# Shaping a minibinder against Legionella uridine kinase

The starting design was a helical minibinder of 63 residues that lay with its first two helices against uridine kinase from Legionella. Structures and binding changes alike came from computer prediction, not laboratory measurement.

Target sequence: MLFLFIAGASASGKTEIANKVVEMLHQIKIKAAILSMDHYYKSQQERGGIVEINFDVPEACNWELLESQLQLLSEGQIIHRPTYCFLAKDRLEKTQTIDPKEVQVVVIEGILALHKVKEINLPNKLSVFVETDSYRAILARRKERDQRSRATSPEETEARERSTVGPAFFSFIAPSKTHANLTVTNNTEGPGKTGIEKAAEEVMDKIKETNPELFLTVEMRFT

Starting design: MSYLDYLKEYIEIFDLNTKEDLEKILSQVKIAAKKYGLYDTYYEMASFFSEELGDDDLDIYDF

Structure prediction before any mutation:
């Protein structure tokens, strides 16, 4: 089983790249699943009853739960992935079952996916960092997303950038690129093949380079 | 774009130019240096801040 870690800033395109990689793997009959780290935030109880926190810092994440579930998957054991609801700011009771017999590649996707990647003891890891052309591009995407999807003014987005989001980005997210085996750039320019598609192809090429056995197994299945 | 290039854009966008602003940024870069081994990045940024403030007495060597 390959554990593929994909990190990048919020609004970097990391989620779209992760989804595209899974699509490409499925097209060649390699079974893959996404573990979004958004579901691994601490519950209100685990936070000591605190409702409002900075979700962009490592302390927001239940690392023990994530690491234990990744270890269970590596050992061939079924996991019950938590469900976190941002509107409720809490973990829900429902879970999603992931059966390691049905998965060859697990994609761990999140802003902090590379933060502890070197400390997570798994037999087969690949780490990817998604960057953009500029910080101005990241900020512009966050303003547009927040206005459209979160009823948040550009001024409110900027206030959070200065107070919480920016500080966390420079303390923990951007520097985690040093843990990456591969860095891909989501370029926002050009009318042809999207930056998402190009970046996903680079990830696929890296998977084939480092895990050629995944592709040989597929060929043997069809012969 | 490098970590320093992102950080310089961030400083420019938000017009972060007070001693308090730059000390707060430097503390964040210090966290990154300790966690990810970015010590050269930290010292380069601290040198940049000393020049911007005209202040040679920033406590940049205490880790």
């Amino acid at each position: 089983m390959l554990f593929l870690f994909i990190a990048g800033a919020s609004a970097s395109g990391k989620t779209e790249i992760a989804n595209k990689v899974v699509e490409m793997l499925h097209q060649i009959k390699i079974k893959a699943a996404i573990l979004s780290m958004d579901h691994y935030y601490k519950s209100q109880q685990e936070r000591g009853g605190i409702v409002e926190i900075n979700f962009d810092v490592p302390e927001a994440c239940n690392w023990e739960l994530l690491e234990s579930q990744l270890q269970l998957l590596s050992e061939g054991q079924i996991i019950h992935r938590p469900t976190y609801c941002f509107l409720a700011k809490d973990r829900l009771e429902k879970t999603q079952t992931i059966d390691p017999k049905e998965v060859q590649v697990v994609v761990i996707e999140g802003i902090l996916a590379l933060h502890k990647v070197k400390e997570i003891n798994l037999p087969n890891k690949l780490s990817v960092f998604v960057e953009t052309d500029s910080y101005r591009a990241i900020l512009a995407r966050r303003k547009e997303r927040d206005q459209r999807s979160r009823a948040t003014s550009p001024e409110e987005t900027e206030a959070r950038e200065r107070s919480t989001v920016g500080p966390a980005f420079f303390s923990f997210i951007a520097p985690s690129k040093t843990h990456a085996n591969l860095t891909v750039t989501n370029n926002t320019e050009g009318p042809g093949k999207t930056g998402i598609e190009k970046a996903a192809e680079e990830v696929m090429d890296k998977i084939k380079e480092t895990n050629p056995e995944l592709f040989l197994t597929v060929e043997m299945r069809f012969t | 774009m490098s970590y320093l290039d992102y950080l310089k854009e961030y400083i420019e966008i938000f017009d972060l130019n007070t001693k308090e602003d730059l000390e707060k940024i430097l503390s964040q870069v210090k966290i990154a240096a300790k966690k990810y081994g970015l010590y050269d990045t930290y010292y380069e940024m601290a040198s940049f801040f000393s020049e911007e403030l005209g202040d040679d007495d920033l406590d940049i060597y205490d880790f």

On binder helix 1, Tyr3, Tyr6, Leu7 and Tyr10 gathered around the target's Phe170, while Tyr6, Glu9, Tyr10 and Ile13 met its Tyr135. Helix 2 and the following loop covered a neighbouring patch that included the target's His115, Phe172 and Pro175. Each variant was made from the running best, initially this design, and compared with it.

## 1. Tyr10 to Phe

Changing Tyr10 to Phe in helix 1 left predicted affinity about level. Removing the hydroxyl cost a hydrogen bond to the backbone of target Glu161, but the ring still lay against the target's Tyr135, Gly166 and Phe170. The hydroxyl therefore seemed dispensable. The starting design remained the running best.

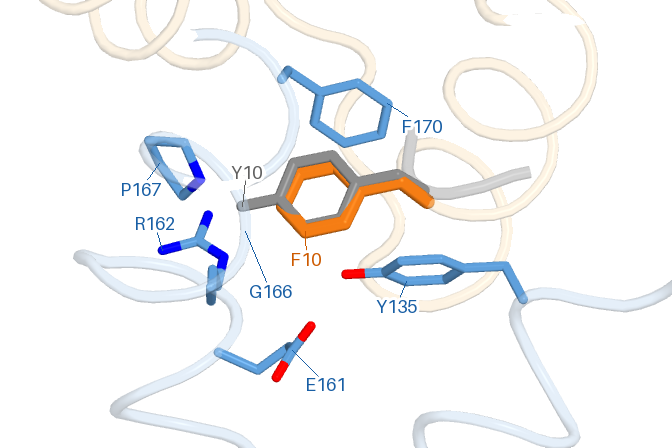
Tyr10 to Phe, with the old side chain gray, the new one orange, and target residues including Tyr135, Glu161 and Phe170 blue. Only one of the repeated predictions is pictured each time, with dashes for its possible hydrogen bonds; the discussion ignores those that don't recur across predictions.

## 2. Tyr10 to Trp

The Tyr10 to Trp variant scored below the running best and was dropped. Tryptophan kept the same packing partners and reached the target's Arg162 and Pro167, but lost the bond to Glu161. Phenylalanine had lost that bond harmlessly, so the larger ring's fit was the likelier problem.

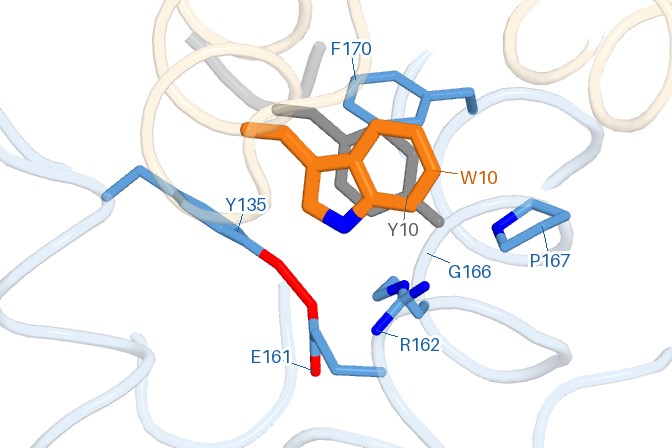
Tyr10 to Trp among target residues Tyr135, Arg162, Pro167 and Phe170.

## 3. Phe14 to Gln

Predicted affinity fell on changing Phe14 to Gln at the end of helix 1, and the substitution was not kept. The ring had rested against the target's Glu158, Glu161 and Arg162, whereas glutamine offered only a hydrogen bond from its own backbone to Arg162. Charged side chains have nonpolar stems, and covering these probably mattered.

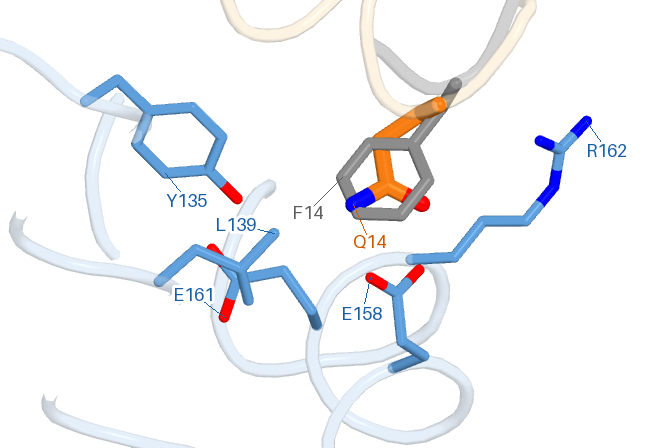
Phe14 to Gln beside target residues Glu158, Glu161 and Arg162.

## 4. Glu9 to Arg, Tyr10 to Pro and Lys35 to Trp

A variant combining Glu9 to Arg and Tyr10 to Pro in helix 1 with Lys35 to Trp in helix 2 scored far below the running best and was discarded. It could not be placed reliably on the target, so its contacts were unknown. Proline removed an interface ring and tends to break helices, making it a plausible cause. However, the charge reversal beside target Arg136, or losing the lysine that paired with target Glu119, could also have contributed.

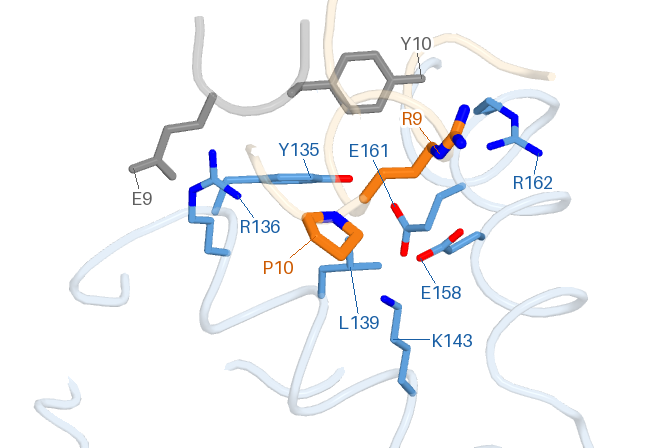
Tyr10 to Pro and Glu9 to Arg, overlaid on the earlier design's pose near target residues Tyr135, Arg136 and Glu161.

## 5. Glu9 to Asp, Tyr36 to Asn and Leu38 to Ile

With Glu9 to Asp, Tyr36 to Asn and Leu38 to Ile, the design was predicted to bind worse, so none was retained. On helix 2, Tyr36 had hydrogen bonded to the target's His115 and Phe172 backbone and spread across Pro175, Ser176 and His179. The smaller asparagine reached only Pro175. The other substitutions preserved most of their contacts, which pointed to the lost ring without isolating it.

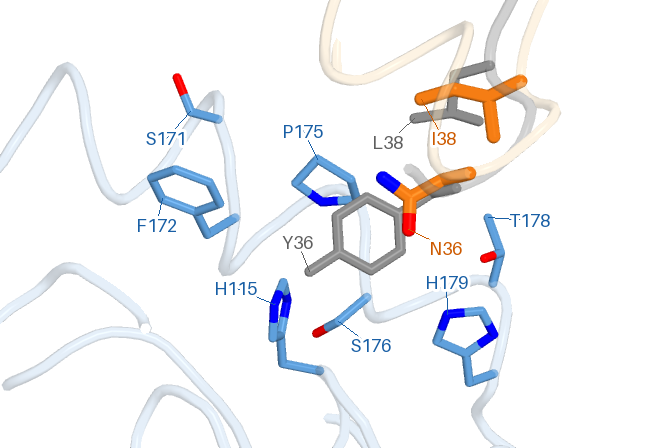
Tyr36 to Asn and Leu38 to Ile with target residues His115, Phe172, Pro175 and Thr178.

## 6. Glu12 to Tyr

The helix 1 substitution Glu12 to Tyr scored about the same as the running best, which stayed in place. A salt bridge with target Arg136 gave way to a glancing contact. That charge pair apparently contributed little, or small adjustments nearby made up for it.

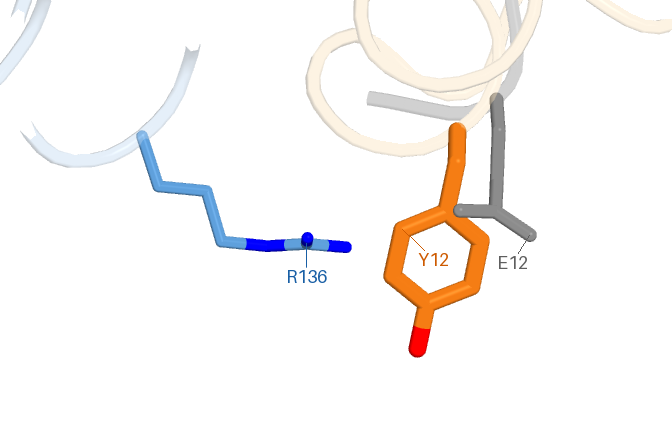
Glu12 to Tyr next to target Arg136.

## 7. Glu9 to Ala

Trimming Glu9 to Ala lowered predicted affinity, and glutamate was retained. Alanine still touched target Tyr135 but could not accept hydrogen bonds from the backbone of Tyr135 and Arg136. Those bonds probably helped anchor helix 1, a reading consistent with variant 5, where the shorter aspartate reached only Tyr135.

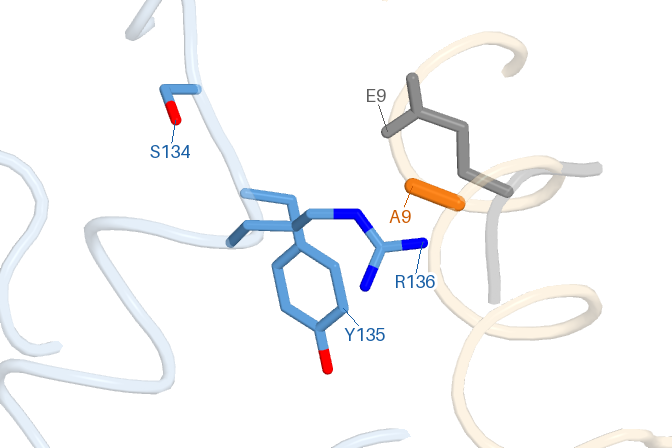
Glu9 to Ala beside target residues Ser134, Tyr135 and Arg136.

## 8. Thr41 to Ala

Changing Thr41 to Ala in helix 3 raised predicted affinity, and this variant became the running best. Threonine had made no consistent contact, whereas alanine settled against target Pro175. Helix 2 also changed partners: Ile25 met the target's Pro167 and Val29 its Phe170 and Ser171, while binder Ile31 lost its contacts. Removing a branched, polar side chain may have let the helices seat more comfortably.

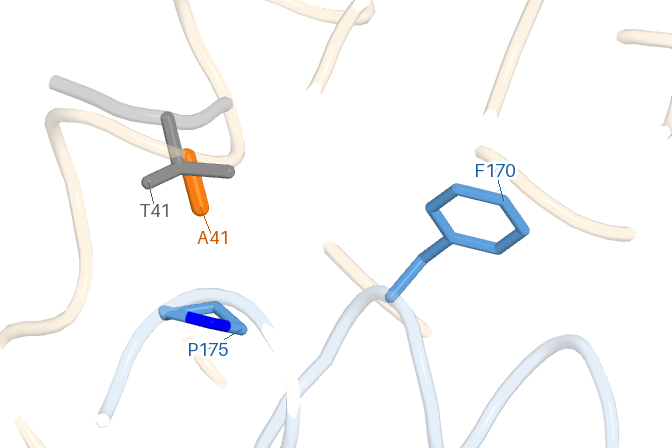
Thr41 to Ala near target residues Phe170 and Pro175, with the old binder overlaid on the new pose.

## 9. Tyr10 to Asn

The Tyr10 to Asn variant was predicted to bind far worse and was set aside. No dependable bound arrangement emerged. A short, polar side chain presumably could not fill the space among the target's Tyr135, Gly166 and Phe170. Together with the earlier substitutions here, this suggested a preference for a single aromatic ring.

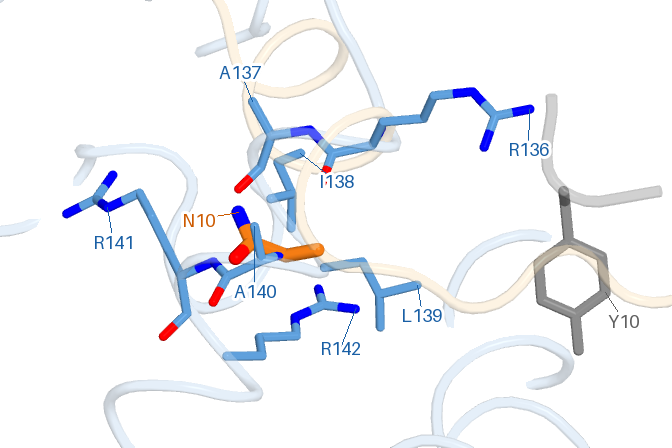
Tyr10 to Asn, overlaid on the earlier design's pose, with target residues including Arg136, Leu139 and Arg142.

## 10. Phe14 to Met

The Phe14 to Met variant scored above the running best and replaced it. Methionine made the same backbone hydrogen bond to target Arg162 as glutamine had, but also preserved packing against Glu161 and Arg162. Binder Leu16 joined in against that arginine. A flexible, nonpolar chain may have followed these side-chain stems better than either a rigid ring or a polar amide.

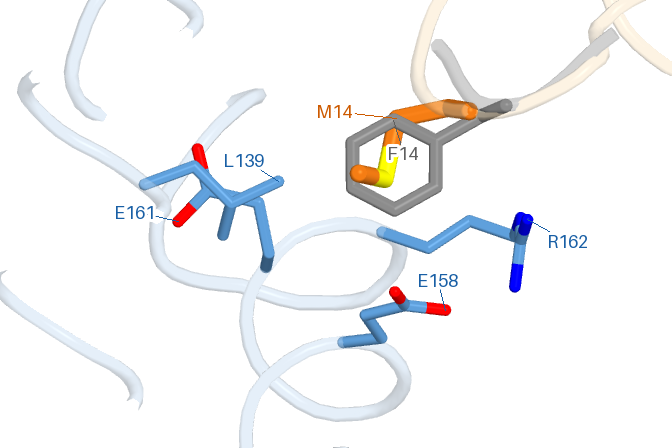
Phe14 to Met among target residues Leu139, Glu158, Glu161 and Arg162.

## 11. Tyr36 to Asp

Predicted affinity fell with Tyr36 to Asp, so the tyrosine stayed. In the running best, its ring now lay against the target's Pro58, Glu59, His115 and Phe172, with a hydrogen bond to Glu59. Aspartate merely grazed His115 and Phe172. Lost packing was the likely cause, as with asparagine, and a negative charge near Glu59 may have added to it.

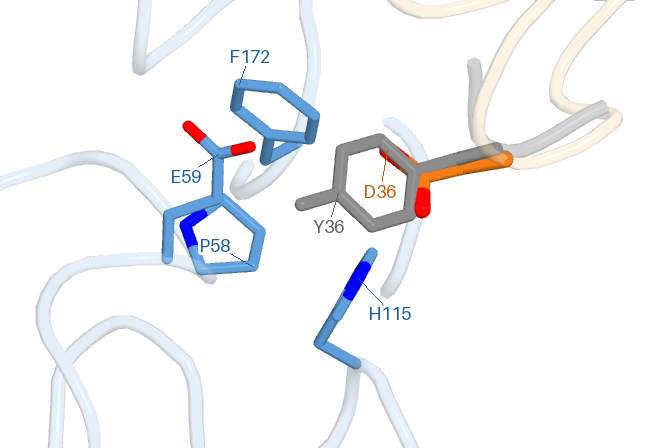
Tyr36 to Asp with target residues Pro58, Glu59, His115 and Phe172.

## 12. Tyr10 to Phe, Leu38 to Tyr and Glu52 to Lys

A variant combining Tyr10 to Phe, Leu38 to Tyr and Glu52 to Lys was predicted to bind better, and all three were carried forward. In the loop after helix 2, Leu38 had been touching only target Phe172. Tyrosine extended that packing to His115, Pro175 and Ser176 and hydrogen bonded to His115.

Binder Phe10 kept the ring contacts of its predecessor, and position 52 in helix 3 had no lasting target contact before or after. Tyr38 was thus the most visible change at the interface, but no variant tested it alone, so the gain belonged to the combination.

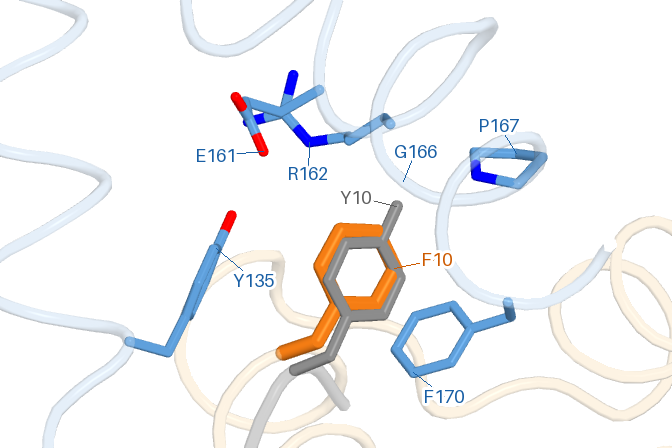
Tyr10 to Phe among target residues Tyr135, Glu161, Gly166 and Phe170.

## 13. Asp15 to Lys

Switching Asp15 to Lys, in the loop after helix 1, left predicted affinity essentially unchanged and was not adopted. Aspartate had no regular partner on the target, and lysine only brushed its Arg162. Charge seemed to matter little at this edge.

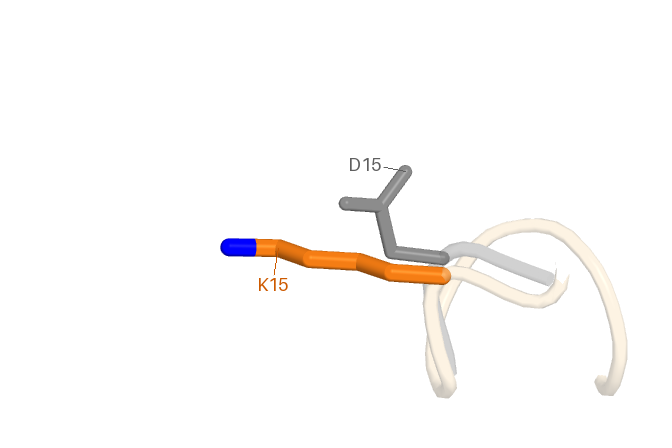
Asp15 to Lys, with no target residue near enough to be drawn.

## 14. Glu44 to Gln

With Glu44 to Gln in helix 3, the design scored about level, and the running best stood. Neither side chain engaged the target consistently, which probably explained why removing the charge made little difference.

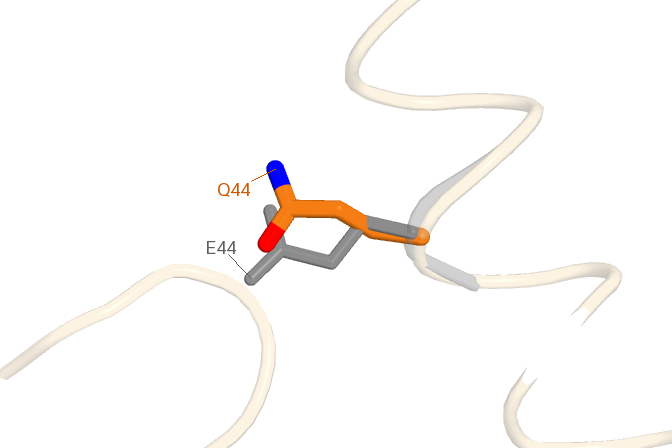
Glu44 to Gln, with no target residue within drawing range.

## 15. Gln28 to Ser

The Gln28 to Ser variant was predicted to bind about as well as the running best and was not taken forward. From helix 2, glutamine had skimmed the target's Pro167 and Ser171, while serine hydrogen bonded to Ser171. Such a bond replaces bonds to water, so its net benefit may have been small.

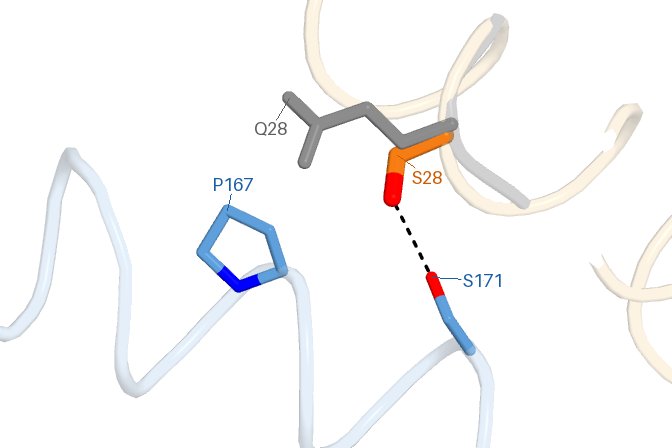
Gln28 to Ser beside target residues Pro167 and Ser171.

## 16. Leu7 to Val

Predicted affinity held roughly steady on shortening Leu7 to Val in helix 1, and leucine was kept. Both side chains leaned on target Phe170, suggesting that either nonpolar shape could serve here.

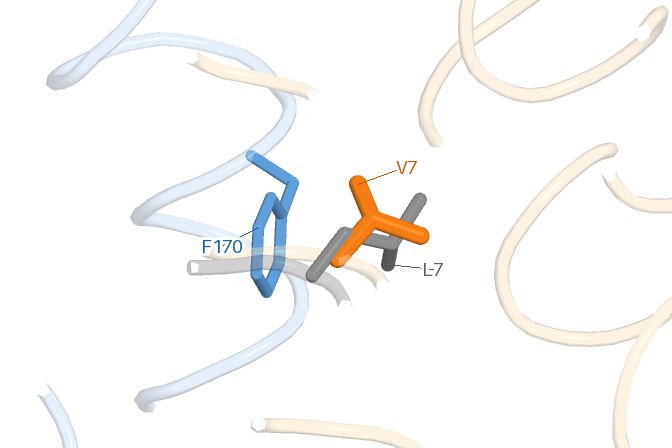
Leu7 to Val next to target Phe170.

## 17. Tyr6 to Asp, Ile13 to Glu and Phe63 to Leu

Together, Tyr6 to Asp, Ile13 to Glu and Phe63 to Leu scored far below the running best and were rejected. The binder shifted on the target. Its Asp6 still met the target's Tyr135 and Phe170 but lost Phe169, and its Glu13 left Tyr135 while gaining a salt bridge with target Arg136. Binder position 63 had no stable contact in either form. Placing charges against an aromatic patch probably cost more than the new polar contacts repaid, although the substitutions were not tested separately.

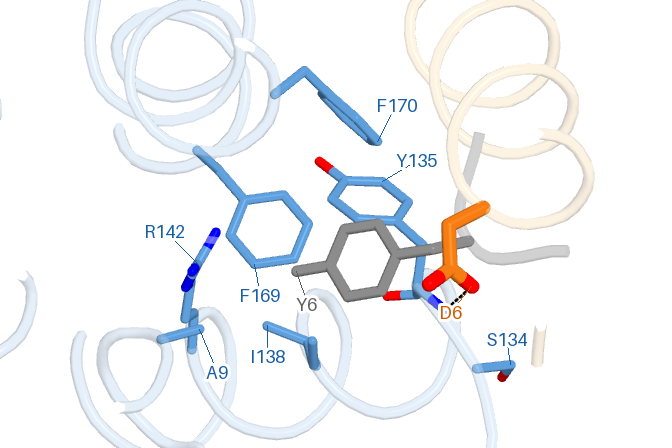
Tyr6 to Asp among target residues Tyr135, Ile138, Phe169 and Phe170.

## The final design

The overall best was variant 12, carrying Tyr10 to Phe, Phe14 to Met, Leu38 to Tyr, Thr41 to Ala and Glu52 to Lys. It scored far above the starting design, and its interface was predicted with confidence.

Final sequence: MSYLDYLKEFIEIMDLNTKEDLEKILSQVKIAAKKYGYYDAYYEMASFFSEKLGDDDLDIYDF

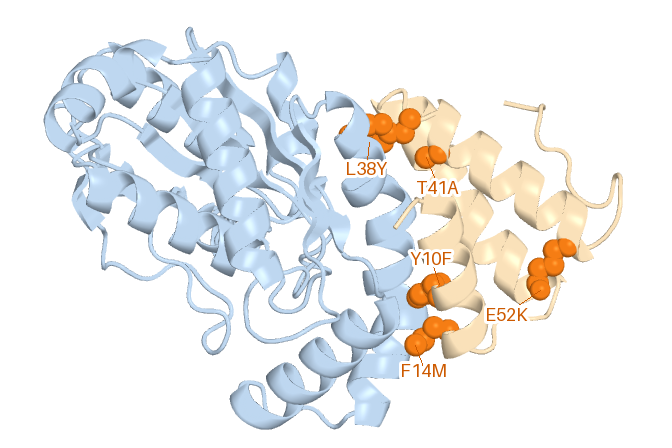
The whole final complex, with the target pale blue, the binder pale orange and side chains that differ from the start as orange spheres.

## What this target wanted from a binder

The predictions favored a nonpolar face around the target's Tyr135 and Phe170, supplied by binder Tyr3, Tyr6, Leu7, Phe10, Ile13, Val29 and Met45. Position 10 did best with phenylalanine or tyrosine, while position 7 accepted leucine or valine. Alongside these, they favored glutamate at binder position 9 to bond with the target's backbone, and methionine at 14 to lie along its Glu161 and Arg162.

At the target's His115, Phe172 and Pro175, the favored binder had tyrosine at 36, a small alanine at 41 and, less certainly, another tyrosine at 38. The substitutions tried at binder positions 12, 15, 28 and 44 made little predicted difference.

The predictions argued against tryptophan or asparagine at binder position 10, alanine at 9, glutamine at 14 and short polar residues at 36. On the evidence of combined substitutions only, they also disfavored proline within helix 1 and acidic residues at 6 and 13.